# Nanobody design against a RepB-like DNA primase domain

The target is a RepB-like DNA primase domain-containing protein from Roseobacteraceae, possibly a single domain of it.

Target sequence: MIVEYNRSAIECHIKLLTRPWIEDGLSTLLEIRCLQDKGRSKSLYVDPTDADFLDDAITKVCDLNQAGWNAYICVNPMDNTNVGPANDEAIVAAYFVFADADDGEASQQLLASHVQPDFYVQTGTVPTQRLHAYWRIDGIPDLDDWQVMQKRLITKFGSDKAICNPSRVMRLAGTVAYPSKTKEIRGYVPETTLLKEGT

Starting nanobody, numbered sequentially along the chain: QVQLVESGGGLVQPRGSLRLSCAASGFVNSIYKMSWYRQAPGKEREMVSTIRMKSGELNYSDSVKGRFTISRDNAKNTVYLHMNSLKPEDTAVYYCNALTIFEIPWGQGTQVTVSS

The predicted pose of the binder on its target:
Amino acid sequence: MIVEYNRSAIECHIKLLTRPWIEDGLSTLLEIRCLQDKGRSKSLYVDPTDADFLDDAITKVCDLNQAGWNAYICVNPMDNTNVGPANDEAIVAAYFVFADADDGEASQQLLASHVQPDFYVQTGTVPTQRLHAYWRIDGIPDLDDWQVMQKRLITKFGSDKAICNPSRVMRLAGTVAYPSKTKEIRGYVPETTLLKEGT
Amino acid sequence: QVQLVESGGGLVQPRGSLRLSCAASGFVNSIYKMSWYRQAPGKEREMVSTIRMKSGELNYSDSVKGRFTISRDNAKNTVYLHMNSLKPEDTAVYYCNALTIFEIPWGQGTQVTVSS
């Protein structure tokens, strides 16, 4: 059985992240970053308010993912005058806090949380369940204030401490996650990532 | 790859007019939006006007609405900024950029100086 991307999930994840930007009238870009294992990277710059542009960009992401590229999304909106991949200074606001539950125990703790995420991405199930969870917040233009909130969340759930910077990229739901050679040795397999909305 | 070249800048008196040009070459069919930005001394670069290539939708910053007009000539792959009723505060280096899926190329800029 061939593991394949799910375009509808890709579209849904992008819409969930960018809807608050559009509601607030931001003129920003979404960055999608595609990586080959030990190879090249390609950044795609998407105007989420231009439906034809977004459709063409998703087609390119799907083509790259089918060709074996891992796809990641920069969670926060990028200044549209930036001239390359987003760095922390290019980020204009944050609308989500998010956590990376990278094993089965962390994933179960996250799913049992009193405050349920607005949505999550299942990034894998083999060897254990792994999740990225997202909670919608009111937009925060002061990224230092956001980073304080993000660090508190990481501590609460024992999430990967590395996911606290404004320009953080996270796995794009609906794409195939291709494990590195190191992860293959630890039992990871290629899997289509899933988007699950919260209730 | 897309290359952009601006032209048409210069010295002009207040209430005067200029037309800036931004000629695109290379993979011009990959361009989804072309924009004019400007940067005055000691200020950050700011958006002036944009045009979406497929829909033709135009946008202007509040500071230039009613005075500036963006247009394009698809046969020449050129976008124009028609600047009327110029003011000293319009003095800046004007830049053209293009939004493509994989890159955001910028031109080198053209100086506009409005002095009495």

All structures and effects described here come from a structural model and remain unverified predictions.

## 1. Y32->H

In the Y32->H mutant, predicted recognition of the target is about the same, so the starting design remains the current lead. Y32, in the nanobody's CDR1, rests against target helix residues F53 and D56 and hydrogen-bonds to D56. Histidine preserves these interactions, suggesting that a smaller ring serves equally well if it carries a polar group.

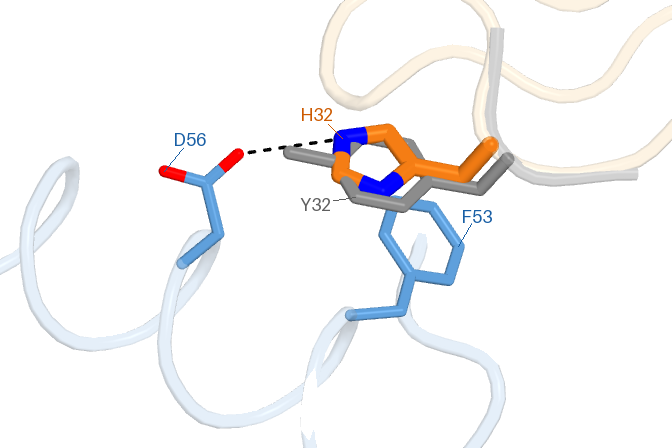
Y32->H beside target F53 and D56, with the old side chain gray, the new one orange and target residues blue. Here and below, any dashes link polar atoms that lie close in one sampled model; the text goes by what most predictions agree on, which may be fewer bonds.

## 2. I104->L

With I104->L, the bond with the target is predicted to be weaker than in the current lead, and the swap is dropped. I104, in CDR3, lies against target Y45, whereas the leucine mutant cannot be placed reliably. The two side chains are isomers, so shape may matter here more than hydrophobicity.

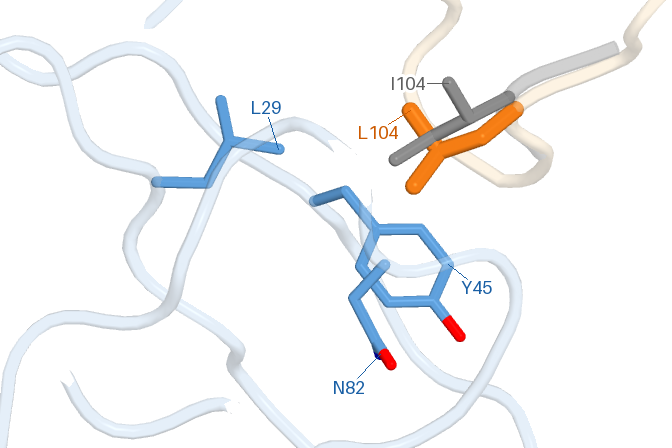
I104->L with target L29, Y45 and N82.

## 3. K54->R

Relative to the current lead, K54->R probably binds about the same, and it is not adopted. K54, in CDR2, touches target D52 and forms a salt bridge with D56. Arginine keeps the bridge but loses the D52 contact. Either positive side chain appears to suit this acidic patch.

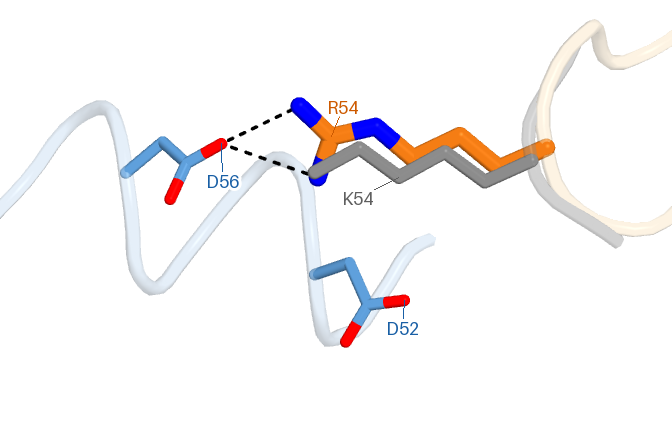
K54->R near target D52 and D56.

## 4. Y32->P + R52->T + N97->Y

In the Y32->P + R52->T + N97->Y mutant, predicted recognition is far poorer, and the lead stands. Before the swaps, R52 in CDR2 forms a salt bridge with target D47, hydrogen-bonds to T49 and lies against D50, while N97 in CDR3 only grazes target N80. Threonine lacks arginine's reach and charge, and proline cannot supply Y32's hydrogen bond to target D56. The mutant has no dependable binding position, and the swaps' separate effects are unknown.

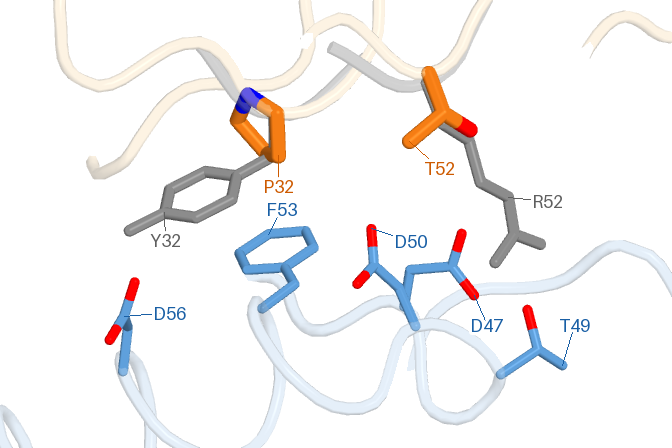
Y32->P + R52->T, overlaid on the earlier pose, with target D47, T49, D50, F53 and D56.

## 5. F102->Y

With F102->Y, the modelled bond with the target is stronger, and this mutant becomes the current lead. F102, in CDR3, contacts target L44 and K60; tyrosine keeps L44 and meets K42 in place of K60. A ring with a polar tip plausibly suits a leucine flanked by lysines, although no new hydrogen bond appears to explain the gain.

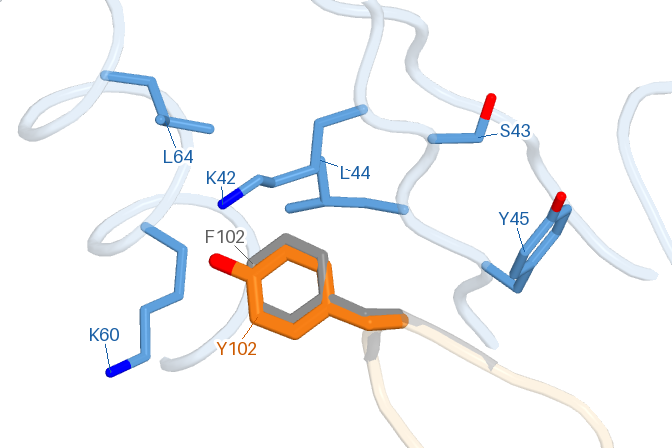
F102->Y among target K42, L44, Y45 and K60.

## 6. L99->F + Y102->F + I104->L

Relative to the current lead, L99->F + Y102->F + I104->L probably binds far worse and is discarded. In the lead, CDR3 residue L99 sits against the hydrophobic target residues L29 and F53, where phenylalanine may be too bulky. The model finds no convincing arrangement for the mutant. However, F102 and L104 have each already compared poorly, so the loss cannot be assigned to position 99.

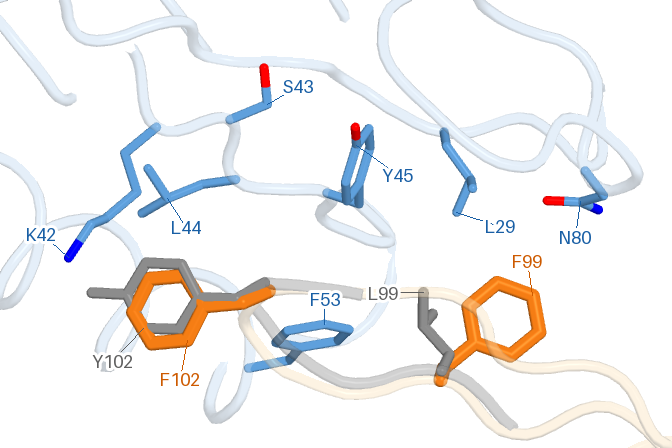
L99->F + Y102->F, overlaid on the earlier pose, with target L29, K42, L44 and F53.

## 7. Y32->W + R52->K + Y102->F

In the Y32->W + R52->K + Y102->F mutant, predicted recognition is far poorer, and no swap is kept. W32 covers target D52, F53 and D56 but loses the hydrogen bond to D56. K52 only brushes target D47, T49 and D50, without arginine's salt bridge or hydrogen bonding. F102 still contacts target K42 and L44 and adds K60. The missing polar interactions are a likely cause, and positive charge alone seems unable to reproduce the contacts of arginine's broad guanidinium group.

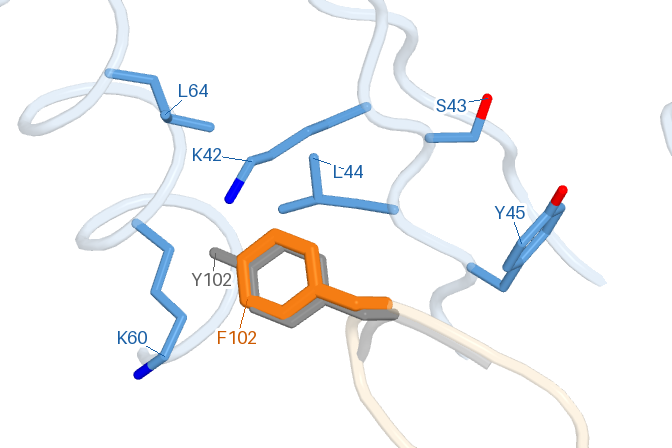
Y102->F with target K42, L44, Y45 and K60.

## 8. L99->H + Y102->L + I104->L

With L99->H + Y102->L + I104->L, the predicted bond is far weaker, leaving the lead unchanged. Histidine brings polarity to the position facing target L29 and F53, and L102 removes the ring beside target K42 and L44. Either could add to the cost already seen for L104, but the mutant's placement is too uncertain to show new contacts.

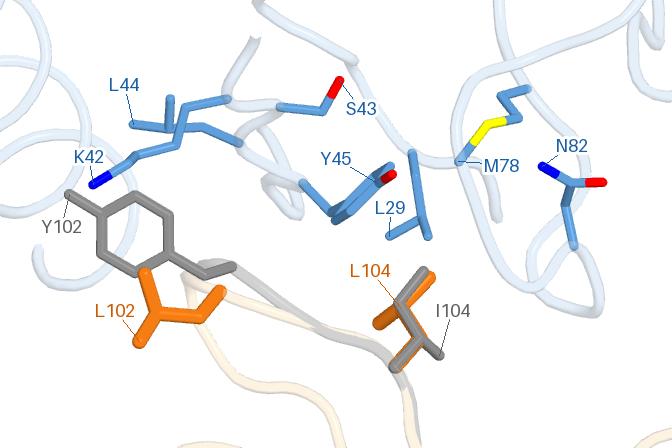
Y102->L + I104->L, overlaid on the earlier pose, with target L29, K42, L44 and Y45.

## 9. R52->S + K54->R + Y102->F

Relative to the current lead, R52->S + K54->R + Y102->F probably binds far worse and is set aside. No reliable complex emerges. In the lead, K54 barely reaches target D52, and its swap to arginine was neutral earlier. Suspicion therefore falls on the reversal at 102 and on S52, which is short and uncharged and cannot replace the salt bridge to target D47.

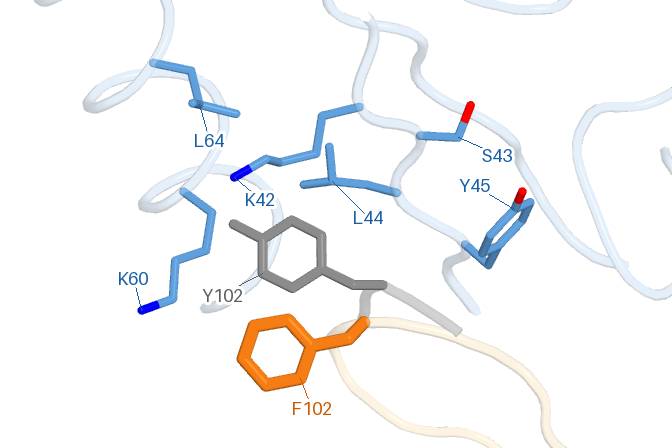
Y102->F, overlaid on the earlier pose, with target K42, L44, Y45 and K60.

## 10. I101->F

In the I101->F mutant, predicted recognition is poorer, so isoleucine stays. I101, in CDR3, fits between target strand residue L44 and helix residues F53, D56, A57 and K60, and forms a backbone-to-backbone hydrogen bond with target Y45. Phenylalanine preserves all of this except the K60 contact, but the nanobody's I104 also loses touch with target Y45. The larger ring may displace the neighboring part of the loop.

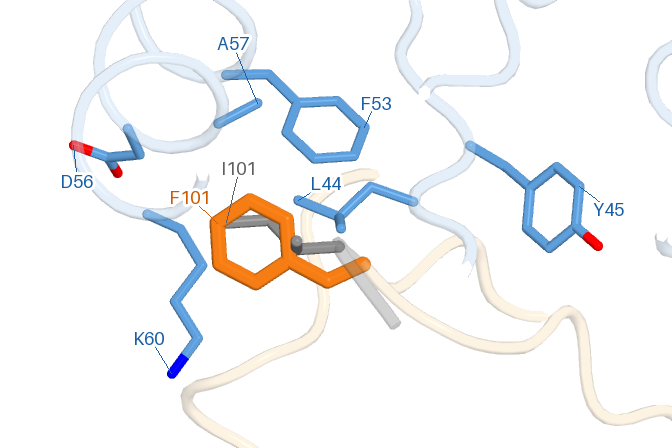
I101->F among target L44, Y45, F53, D56, A57 and K60.

## 11. K33->S + K54->R + I101->L

With K33->S + K54->R + I101->L, the bond is predicted to be stronger, and all three swaps enter the current lead alongside Y102. In CDR1, S33 gives up lysine's salt bridge with target D47 and makes no stable contact. R54 rests on target D52 and forms a salt bridge with D56, whereas the preceding lead's lysine only skimmed D52.

L101 retains only target F53 and A57, losing even the backbone bond to Y45, while I104 gains contact with target V83. CDR3 may have settled differently, but the contacts do not fully explain the improvement. No swap can be credited alone, particularly as K54->R was neutral in the starting design.

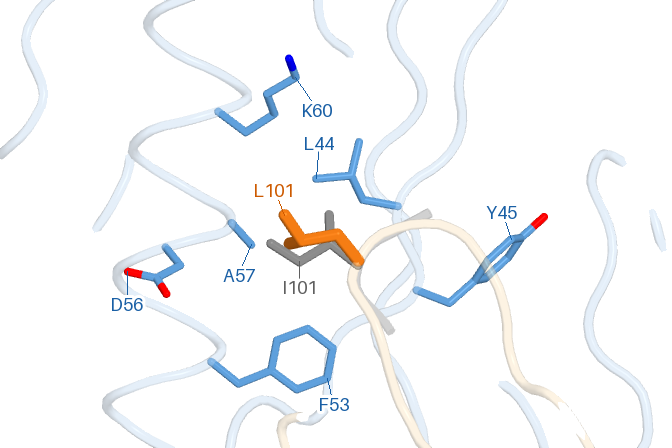
I101->L with target L44, Y45, F53, D56, A57 and K60.

## 12. R54->M + S55->T + L99->A

Relative to the current lead, R54->M + S55->T + L99->A probably binds far worse and is not retained. Methionine cannot form R54's salt bridge with target D56, and alanine offers much less surface to target L29 and F53. S55, in CDR2, has no lasting target contact to lose. The first and last swaps are thus the likelier causes, though the model cannot position this mutant with confidence.

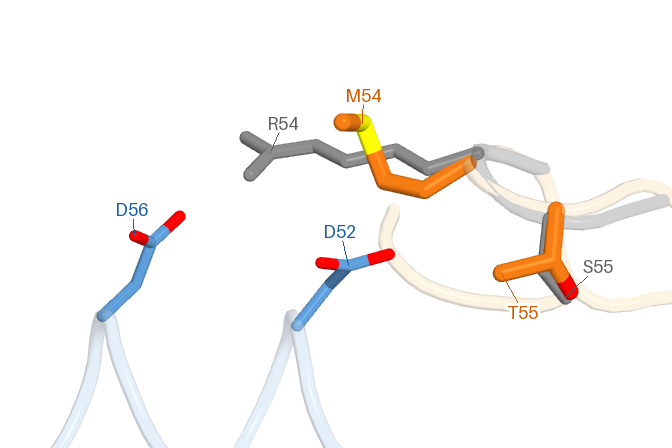
R54->M + S55->T, overlaid on the earlier pose, near target D52 and D56.

## 13. T100->F

In the T100->F mutant, predicted recognition is poorer, and threonine is kept. Both residues at this CDR3 position make only glancing contact with target Y45 and F53, so the ring gains no substantial packing. The contacts do not explain the decline; an effect on loop shape is one possibility.

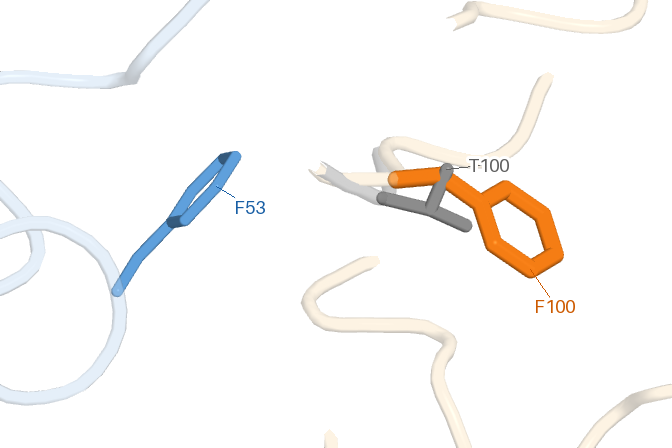
T100->F near target F53.

## 14. Y32->F + R54->M + L99->E

With Y32->F + R54->M + L99->E, the modelled bond is far weaker, and the lead holds. F32 lacks the hydroxyl and M54 the charge with which the lead engages target D56. Glutamate, meanwhile, puts a negative charge at the position facing target L29 and F53. The resulting complex is poorly defined, and any of these changes could contribute.

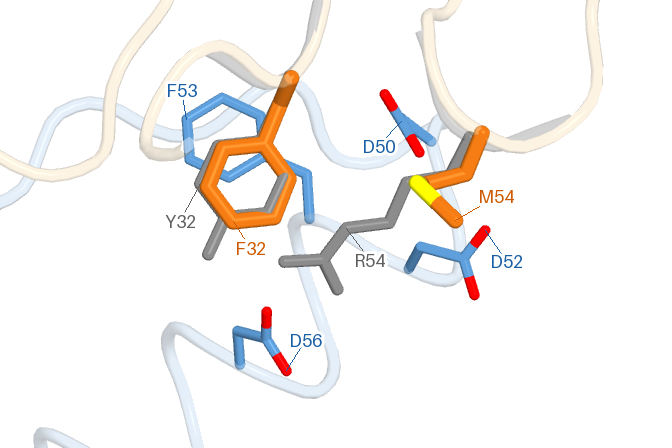
Y32->F + R54->M, overlaid on the earlier pose, with target D50, D52, F53 and D56.

## 15. Y32->L + R52->N + I104->R

Relative to the current lead, Y32->L + R52->N + I104->R probably binds far worse, and the swaps are dropped. L32 cannot offer a side-chain hydrogen bond to target D56, N52 cannot form a salt bridge with D47, and R104 introduces charge where isoleucine meets target V83. Each is a plausible mismatch, but no trustworthy binding geometry is available to distinguish them.

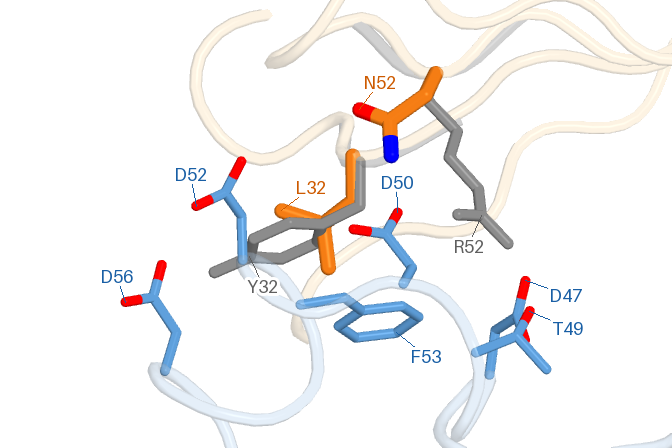
Y32->L + R52->N, overlaid on the earlier pose, with target D47, T49, D50, F53 and D56.

## 16. Y32->H + R52->Y + I104->P

In the Y32->H + R52->Y + I104->P mutant, predicted recognition is far poorer, and the lead is unchanged. Its position on the target is unresolved. Since H32 was tolerated in the starting design, the other swaps are more suspect: tyrosine removes the charge paired with target D47, and proline constrains the CDR3 backbone near target V83.

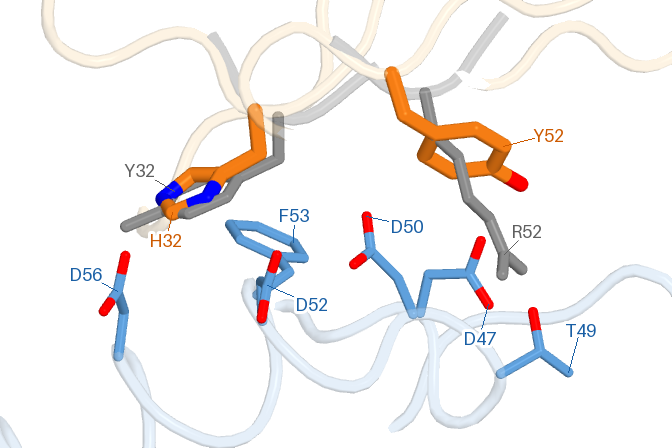
Y32->H + R52->Y with target D47, T49, D50, F53 and D56.

## The final design and the target's preferences

The best design overall is mutant 11, which carries K33->S + K54->R + I101->L + F102->Y. It is predicted to bind far better than the starting nanobody, with moderate confidence in the modelled interface.

Final sequence: QVQLVESGGGLVQPRGSLRLSCAASGFVNSIYSMSWYRQAPGKEREMVSTIRMRSGELNYSDSVKGRFTISRDNAKNTVYLHMNSLKPEDTAVYYCNALTLYEIPWGQGTQVTVSS

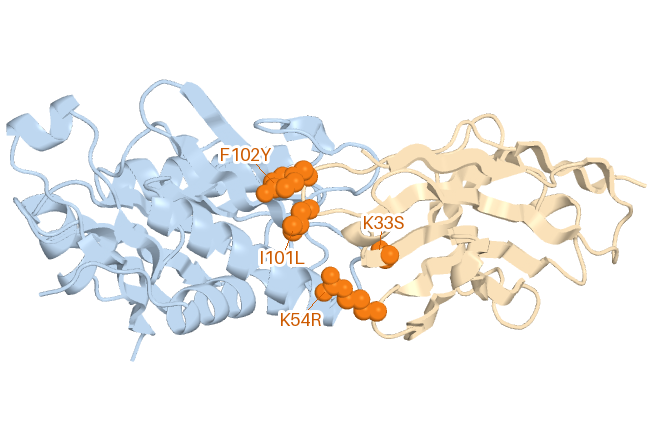
The final complex, with the target pale blue, the nanobody pale orange and side chains that differ from the start shown as orange spheres.

Along the target's acidic surface, the predictions favor positive charge and hydrogen-bond donors. The nanobody's R52 engages target D47, T49 and D50, and every mutant replacing it fares far worse, though always with other swaps present. Target D56 pairs with R54 and with Y32, whose ring also covers target F53. Lysine at 54 and histidine at 32 are each tolerated in the starting design, and K33 is dispensable in the final combination.

In CDR3, the predictions favor medium-sized aliphatic side chains: L99 against target L29 and F53, L101 against F53 and A57, and I104 against V83. Tyrosine is preferred to phenylalanine at 102, where it finally contacts target K42, L44 and K60 and hydrogen-bonds to K60. The untested framework residues Y37, R45 and W106 lie against target T81, with Y37 also hydrogen-bonding to target N80.

Single swaps argue against phenylalanine at 100 or 101 and leucine at 104. Less directly, the combined swaps argue against replacing R52 or L99, or removing the polar groups that meet target D56.